Mutating a minibinder against ribosomal protein uL24

An arginine projected from a strand in the middle of the binding site, offering a binder both a charged tip to pair with and a long hydrocarbon stem to lean against. It belonged to the target, the bacterial large ribosomal subunit protein uL24.

Target sequence: MNVKKNDEVMVIAGKDRSTRGRPRRGRVLEVRADSDRIIVDGINTMRRAVRQTQRIRQAGIVESPGPIHVSNVMLVCPNCDAPTRVGHRVRSNGRKVRVCKKCGKDVDE

Starting design, a 70-residue helical minibinder: QREYSREAFRRAVREVVARYGGEEKARAAMEYLASYRIYDAITLRIALRRMFRSPELRRRAFEEAMRRLQ

Folding the sequences together gives this model.
């Protein structure tokens, strides 16, 4: 999986698919590598009823992003601001970093 | 990680983007942020990277915005 926490991604398939004039992009909040799913802020918002408890005066609806499959997104390159696939290279210090296939610059710092 | 109120975060971003990039870019930044619900330093960095391509401008804008949020 080439998507990491705190990446920006664009939804390219599924119910939240980006369309012309309405890009669906967001920050990755969580990566679930064992199921190939991610949680993206503002995407696949799910509503849950919250019961009134001793500390909550009013029962209400809580909204939070639900998981989406990683195949439905592409990384948005922080350098060229385009959805892109990534390659890898090894820096002089031995670290392996992701490289944007559109602009050629490193995605990782 | 400190989270900020939506109003304070959006105001800081609008003002900083307008200062370094102009009113049209500030308006675009506000539309871009409309879907975000977490307002912390990471989201700030993501927004400013989208608005400015220069690493120097990104750093200056980030520092200015953080100063306004403190």
């Amino acid at each position: 999986m080439n998507v990491k926490k705190n990446d920006e991604v664009m939804v390219i398939a599924g119910k939240d698919r980006s369309t012309r004039g309405r890009p669906r992009r967001g920050r990755v909040l969580e990566v679930r590598a064992d199921s190939d799913r991610i949680i993206v802020d503002g995407i696949n918002t799910m509503r849950r009823a919250v019961r009134q408890t001793q500390r909550i005066r009013q029962a209400g609806i809580v909204e939070s992003p639900g998981p989406i499959h990683v195949s439905n997104v592409m990384l948005v390159c922080p350098n060229c601001d385009a959805p892109t696939r990534v390659g890898h290279r090894v820096r002089s210090n031995g670290r392996k970093v992701r490289v944007c296939k559109k602009c050629g610059k490193d995605v990782d710092e | 990680q400190r989270e900020y109120s939506r109003e304070a975060f959006r105001r800081a971003v609008r003002e900083v983007v307008a200062r370094y990039g102009g009113e049209e870019k500030a308006r675009a930044a506000m539309e871009y942020l409309a879907s975000y619900r977490i307002y912390d330093a990471i989201t700030l960095r993501i927004a400013l990277r989208r608005m400015f391509r220069s690493p120097e401008l990104r750093r200056r804008a980030f520092e200015e915005a953080m100063r306004r949020l403190q």

Nothing was measured in the laboratory; every structure and every effect on binding was a model's prediction.

That arginine was the target's R27. In the starting design, the binder's D40 formed a salt bridge with it, while on binder helix 3, T43 hydrogen-bonded to it and I42 and I46 rested against it. The binder loop leading into that helix ran past target L29 and D41. Elsewhere, the binder's Y32 reached target E8, its R50 lay against target R25, and its R49 and R58 met target P78. Each mutant was made from the running best and compared with it.

Mutant 1. As a result of I46F, predicted affinity held about level. On binder helix 3, the isoleucine had lain against target E8 and R27, and the larger phenylalanine did the same. Nearby contacts shifted: binder Y36 settled against target R27 and binder R58 reached the backbone of target N79, while binder R37, I38 and R50 lost contacts with target E63, L29 and R25, respectively. The position appeared to have room for a ring without profiting from it, and the starting design remained the running best.

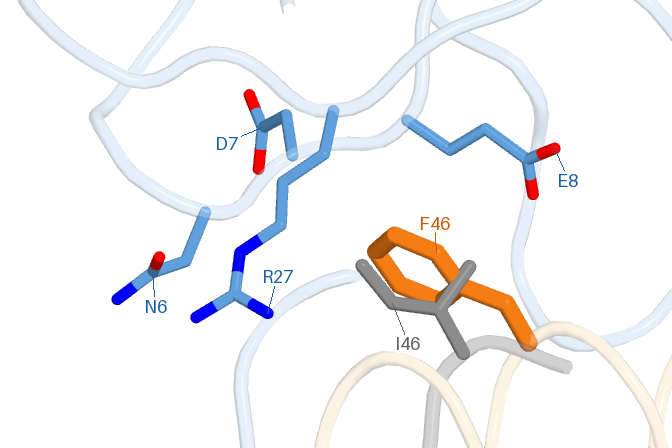
Close-up of I46F beside target N6, D7, E8 and R27, with the old side chain in gray, the new one in orange and target residues in blue. Each close-up shows one of several predicted models, with close polar atoms joined by dashes; the discussion ignores those that don't recur across predictions.

Mutant 2. Predicted affinity for the target after Y32T/R37K/I42L was greatly reduced. Binder Y32, on helix 2, had hydrogen-bonded to target E8; the loop residue R37 had held target D41 through a backbone hydrogen bond and target E63 through a salt bridge; and binder I42 had nestled against target N6 and R27. The mutant could not be placed reliably on the target, so there were no new contacts to read and no single mutation to blame. All were dropped.

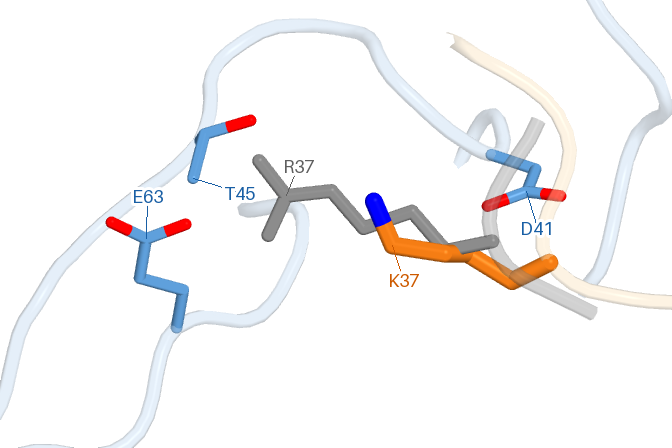
Close-up of R37K with target D41, T45 and E63.

Mutant 3. With S35N in place, the running best was predicted to be outperformed as a binder of the target. Serine and asparagine at this binder loop position both only grazed target D41 and G42, so the contacts did not explain the gain. Asparagine readily adopts turn conformations and may have suited the shape of the loop. S35N was carried forward.

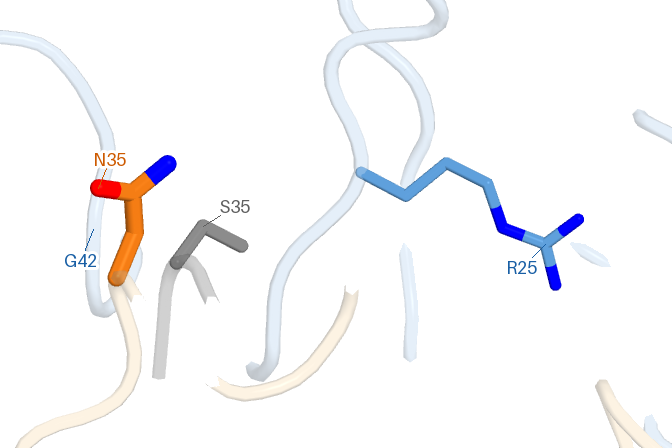
Close-up of S35N with target R25 and G42.

Mutant 4. Y32Q/Y36K improved predicted binding. Binder Q32 gave up the tyrosine's hydrogen bond to target E8 and found no lasting replacement. In the binder loop, Y36 had only skimmed the surface, whereas K36 hydrogen-bonded to the backbone of target R25 and lay against target D41. Binder N35 now pressed on target G42 and bonded to its backbone, and binder R50 gained a salt bridge with target E8. A flexible, positive side chain plausibly fitted beside the acidic D41 better than a rigid ring, although neither mutation was tested alone. Both joined the running best.

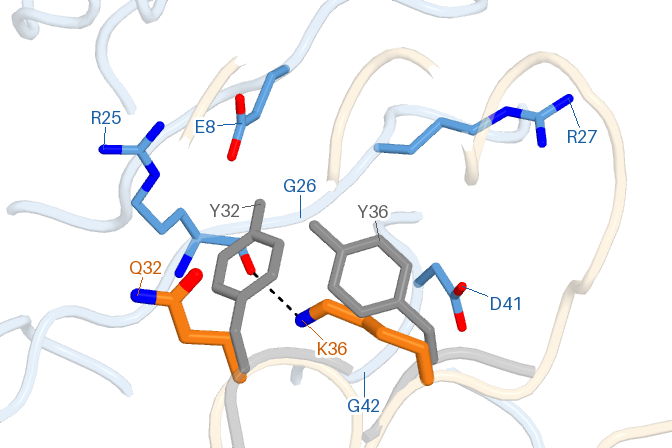
Close-up of Y36K and Y32Q with target E8, R25, G26, R27, D41 and G42.

Mutant 5. In our computational screen, R10F/Y20L/R37T was predicted to strengthen binding. Positions 10 and 20, on binder helix 1, had no lasting contact with the target before or after. Binder T37 gave up the arginine's packing and salt bridge with target E63, but kept the backbone hydrogen bond to target D41 and added a side-chain bond to the same residue. Binder R58 also reached the backbone of target N79, while binder R50 lost its salt bridge with target E8. A short hydroxyl side chain may have fastened the loop more closely, though the helix 1 mutations could have helped through the fold. All three were kept.

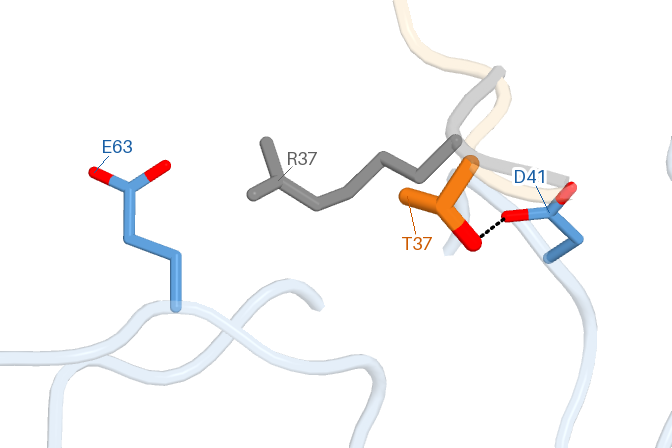
Close-up of R37T with target D41 and E63.

Mutant 6. As a result of D40R, predicted affinity fell sharply. The aspartate, in the binder loop just before helix 3, had formed a salt bridge with target R27, and with arginine there no dependable binding arrangement emerged. The likely reason was that reversing the charge turned attraction into repulsion at the center of the site. The running best kept D40.

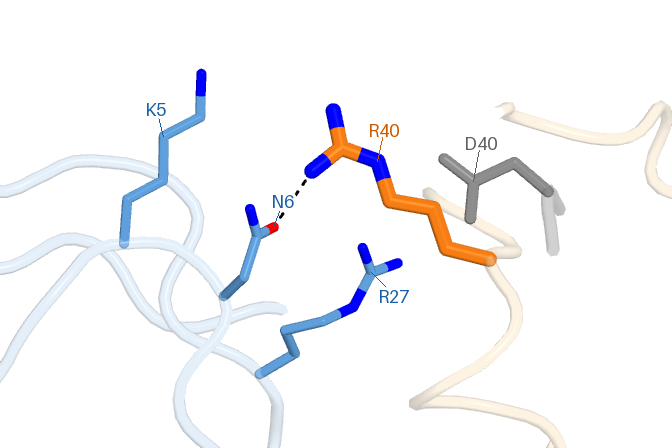
Close-up of D40R with target K5, N6 and R27.

Mutant 7. Computed affinity for the target after R58A was much lower. From binder helix 4, the arginine had hydrogen-bonded to the backbone of target P78 and N79. Alanine made no stable contact, and binder K36 also lost its bond to the backbone of target R25. Exposed carbonyls in a loop are good partners for a long hydrogen-bond donor, a role that a methyl group presumably could not fill. The mutation was rejected.

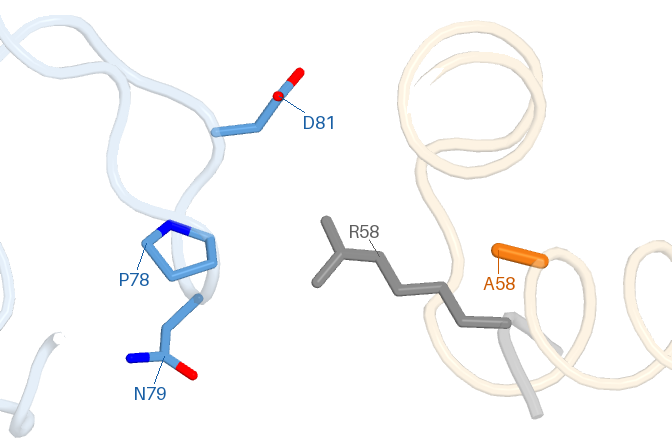
Close-up of R58A with target P78, N79 and D81.

Mutant 8. Set against R58L, the running best was predicted to remain the better binder of the target. Leucine likewise lost the bonds to target P78 and N79, although binder R49 picked up a salt bridge with target E8. The loss was clear but smaller than with alanine, perhaps because of that new pairing. Hydrophobic bulk did not appear to substitute for arginine's polar tip, and R58 stayed.

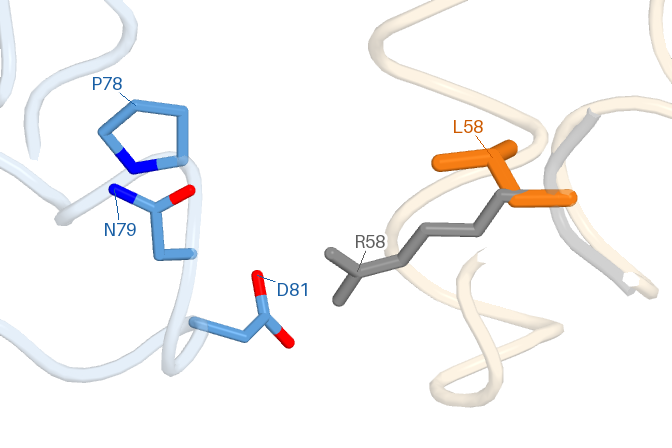
Close-up of R58L with target P78, N79 and D81.

Mutant 9. E3R/I46F weakened predicted binding. Position 3, near the binder's N terminus, had no persistent target contact with either side chain. Binder F46 kept the packing against target E8 and R27 and extended it to D7. Binder R49 gained a salt bridge with target E8 and contact with target D81, but binder R58 lost its bond to the backbone of target P78. That loss may have outweighed the added contacts. I46F alone had been neutral, but in an earlier design, so the decline could not be pinned on E3R. Neither mutation was kept.

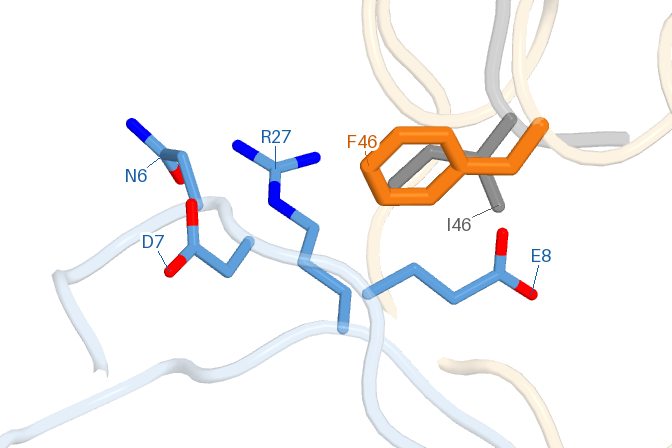
Close-up of I46F with target N6, D7, E8 and R27.

Mutant 10. In our computational screen, T37N/R50N/R53W was predicted to weaken binding severely. Binder T37 had bonded to target D41, binder R50 on helix 3 had lain against target R25 despite their like charges, and the binder loop residue R53 had just brushed target C80 and D81. Removing a like-charge pairing can look attractive, yet this mutant had no trustworthy placement on the target. The effects of the three mutations could not be separated, and the running best stood.

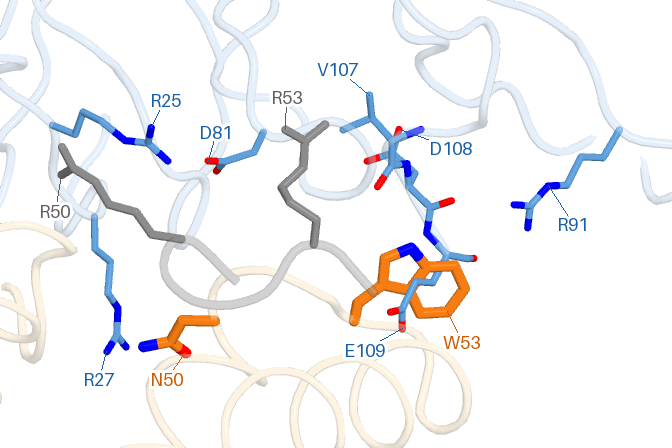
Close-up of R50N and R53W, with the mutant laid onto the earlier design's pose, among target residues including R25, R27 and D81.

Mutant 11. As a result of N35S/K36Y/I46M, expected affinity dropped steeply. Binder M46 touched target E8 and R27 as isoleucine had. The two loop positions, returned to their starting residues, lost their hydrogen bonds to the backbone of target G42 and R25 and kept only glancing contact. The loosened loop seemed the likelier cause, though a cost from methionine could not be excluded. The mutant was discarded.

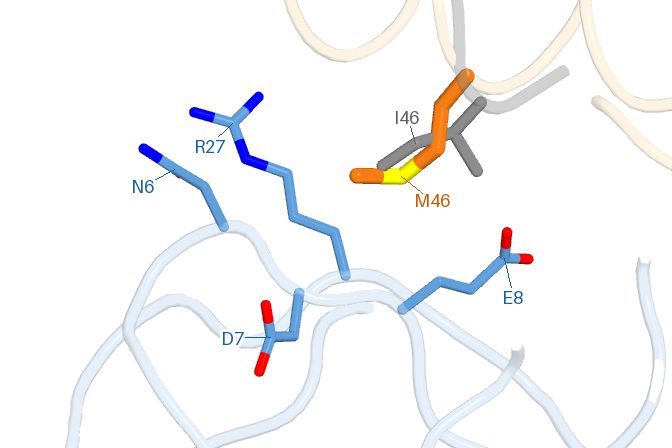
Close-up of I46M with target N6, D7, E8 and R27.

Mutant 12. Modelled affinity for the target after T43E was greatly reduced. On binder helix 3, the threonine's hydrogen bond to target R27 became a salt bridge, but the glutamate also sat close to the negative target D41. Binder N35 lost its bond to target G42 and binder K36 its packing on target D41. New contacts from binder T37 to target D41 and from binder R50 to target E8 did not make up the difference. The longer, charged side chain probably satisfied one neighbor while repelling another and disturbing the loop. T43 was retained.

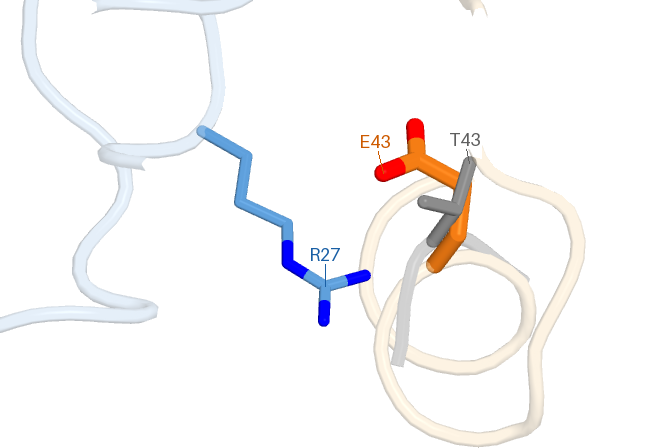
Close-up of T43E with target R27.

Mutant 13. Set against D40R/T43V/I46M, the running best was predicted to be by far the better binder. All three binder positions had engaged target R27, through a salt bridge, a hydrogen bond and packing, respectively. No credible complex was found for the mutant. D40R had produced the same result alone and was probably sufficient here, so little could be learned about valine's lack of a hydroxyl or about methionine. None was carried forward.

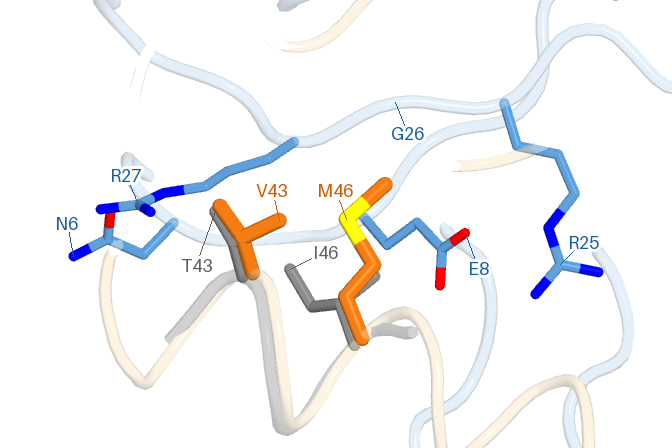
Close-up of I46M and T43V, with the mutant laid onto the earlier design's pose, beside target N6, E8, R25, G26 and R27.

Mutant 14. R58Y greatly weakened predicted binding. Tyrosine on binder helix 4 lost the hydrogen bonds to the backbone of target P78 and N79 and made no lasting contact in their place. Although it is large and can donate a hydrogen bond, it fell short as alanine and leucine had, suggesting that this target loop favored arginine's combination of reach, flexibility and a charged donor group. The running best was unchanged.

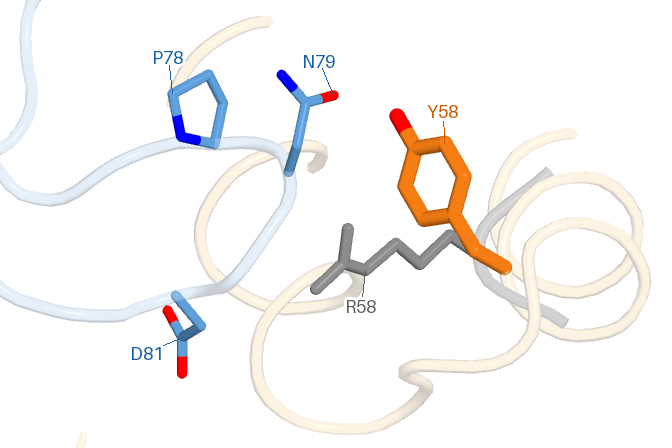
Close-up of R58Y with target P78, N79 and D81.

Mutant 15. In our computational screen, K36Y/T37S was predicted to weaken binding by a wide margin. Binder S37 preserved the threonine's hydrogen bonds to target D41. Binder Y36 exchanged the lysine's contacts with target R25 and D41 for a hydrogen bond to target E8 and packing on target R27, and binder N35 lost its bond to target G42. The ring may have drawn the loop away from the target's backbone, although serine could have shared the responsibility. Both mutations were dropped.

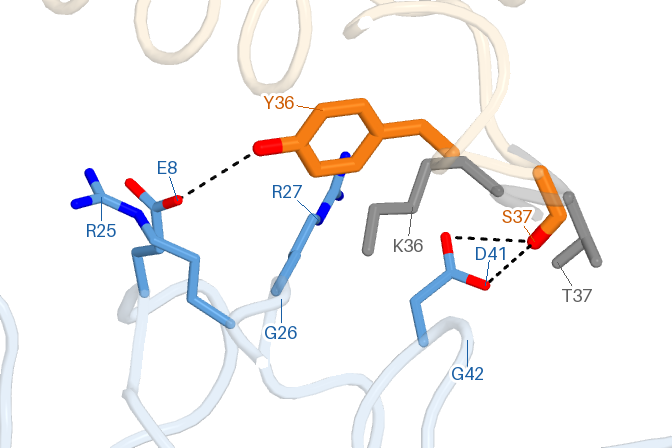
Close-up of K36Y and T37S with target E8, R25, G26, R27, D41 and G42.

Mutant 16. As a result of L20Y/I42S, predicted affinity decreased drastically. Binder L20, on helix 1, had made no regular contact with the target, whereas binder I42 had rested on target N6 and R27. The mutant's position on the target could not be established. A small polar serine would be expected to forfeit that packing, but restoring tyrosine at position 20 may also have mattered. The running best kept L20 and I42.

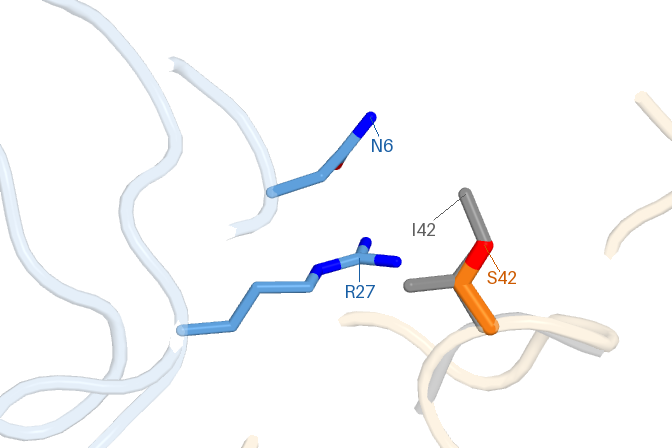
Close-up of I42S with target N6 and R27.

Mutant 17. Predicted affinity for the target after N35S/T37S was reduced. Binder S37 again maintained the bonds to target D41, but binder S35 lost the asparagine's hydrogen bond and packing with target G42, and binder K36 slipped off target D41. Serine at position 35 was perhaps too short to reach the target's backbone, though the loss of threonine's methyl group was not tested separately. Neither mutation was adopted.

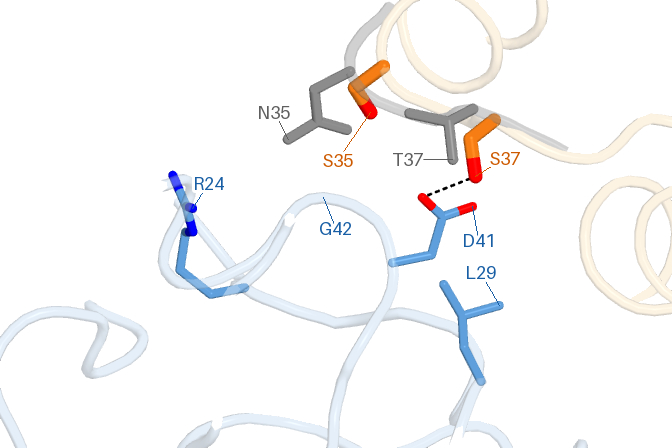
Close-up of T37S and N35S with target R24, L29, D41 and G42.

The overall best was mutant 5, which carried R10F/Y20L/Y32Q/S35N/Y36K/R37T relative to the start. It was predicted to bind far better than the starting design, and its interface was modelled with confidence.

Final sequence: QREYSREAFFRAVREVVARLGGEEKARAAMEQLANKTIYDAITLRIALRRMFRSPELRRRAFEEAMRRLQ

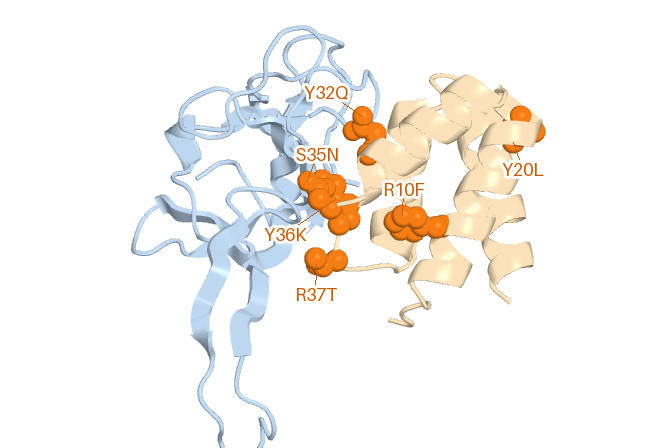
The whole final complex, with the target in pale blue, the binder in pale orange and the side chains that differ from the start as orange spheres.

The predictions favored a binder that surrounded target R27 with an acidic side chain at position 40, a small neutral hydroxyl at 43 and hydrophobic side chains at 42 and 46, both isoleucine in the best design. They also favored arginine at binder position 58, bonding to the backbone of target P78 and N79. Single mutations supported the choices at 40, 43 and 58, while the case for I42 rested on combined ones.

In the binder loop, the preferred set was asparagine at 35 for the backbone of target G42, lysine at 36 for the backbone of target R25, and threonine at 37 for target D41, although only the asparagine's benefit was isolated. Binder I38, R49 and R50 completed the interface against target L29, P78 and R25.

The predictions argued against a positive charge at binder position 40, a glutamate at 43 near target D41, and small, aliphatic or aromatic replacements for R58. Combinations that put serine at 35 or 42, or tyrosine at 36, also fared poorly, and a larger ring at 46 brought no gain. Across the site, a new salt bridge or extra packing generally failed to pay when it came at the cost of hydrogen bonds to the target's backbone.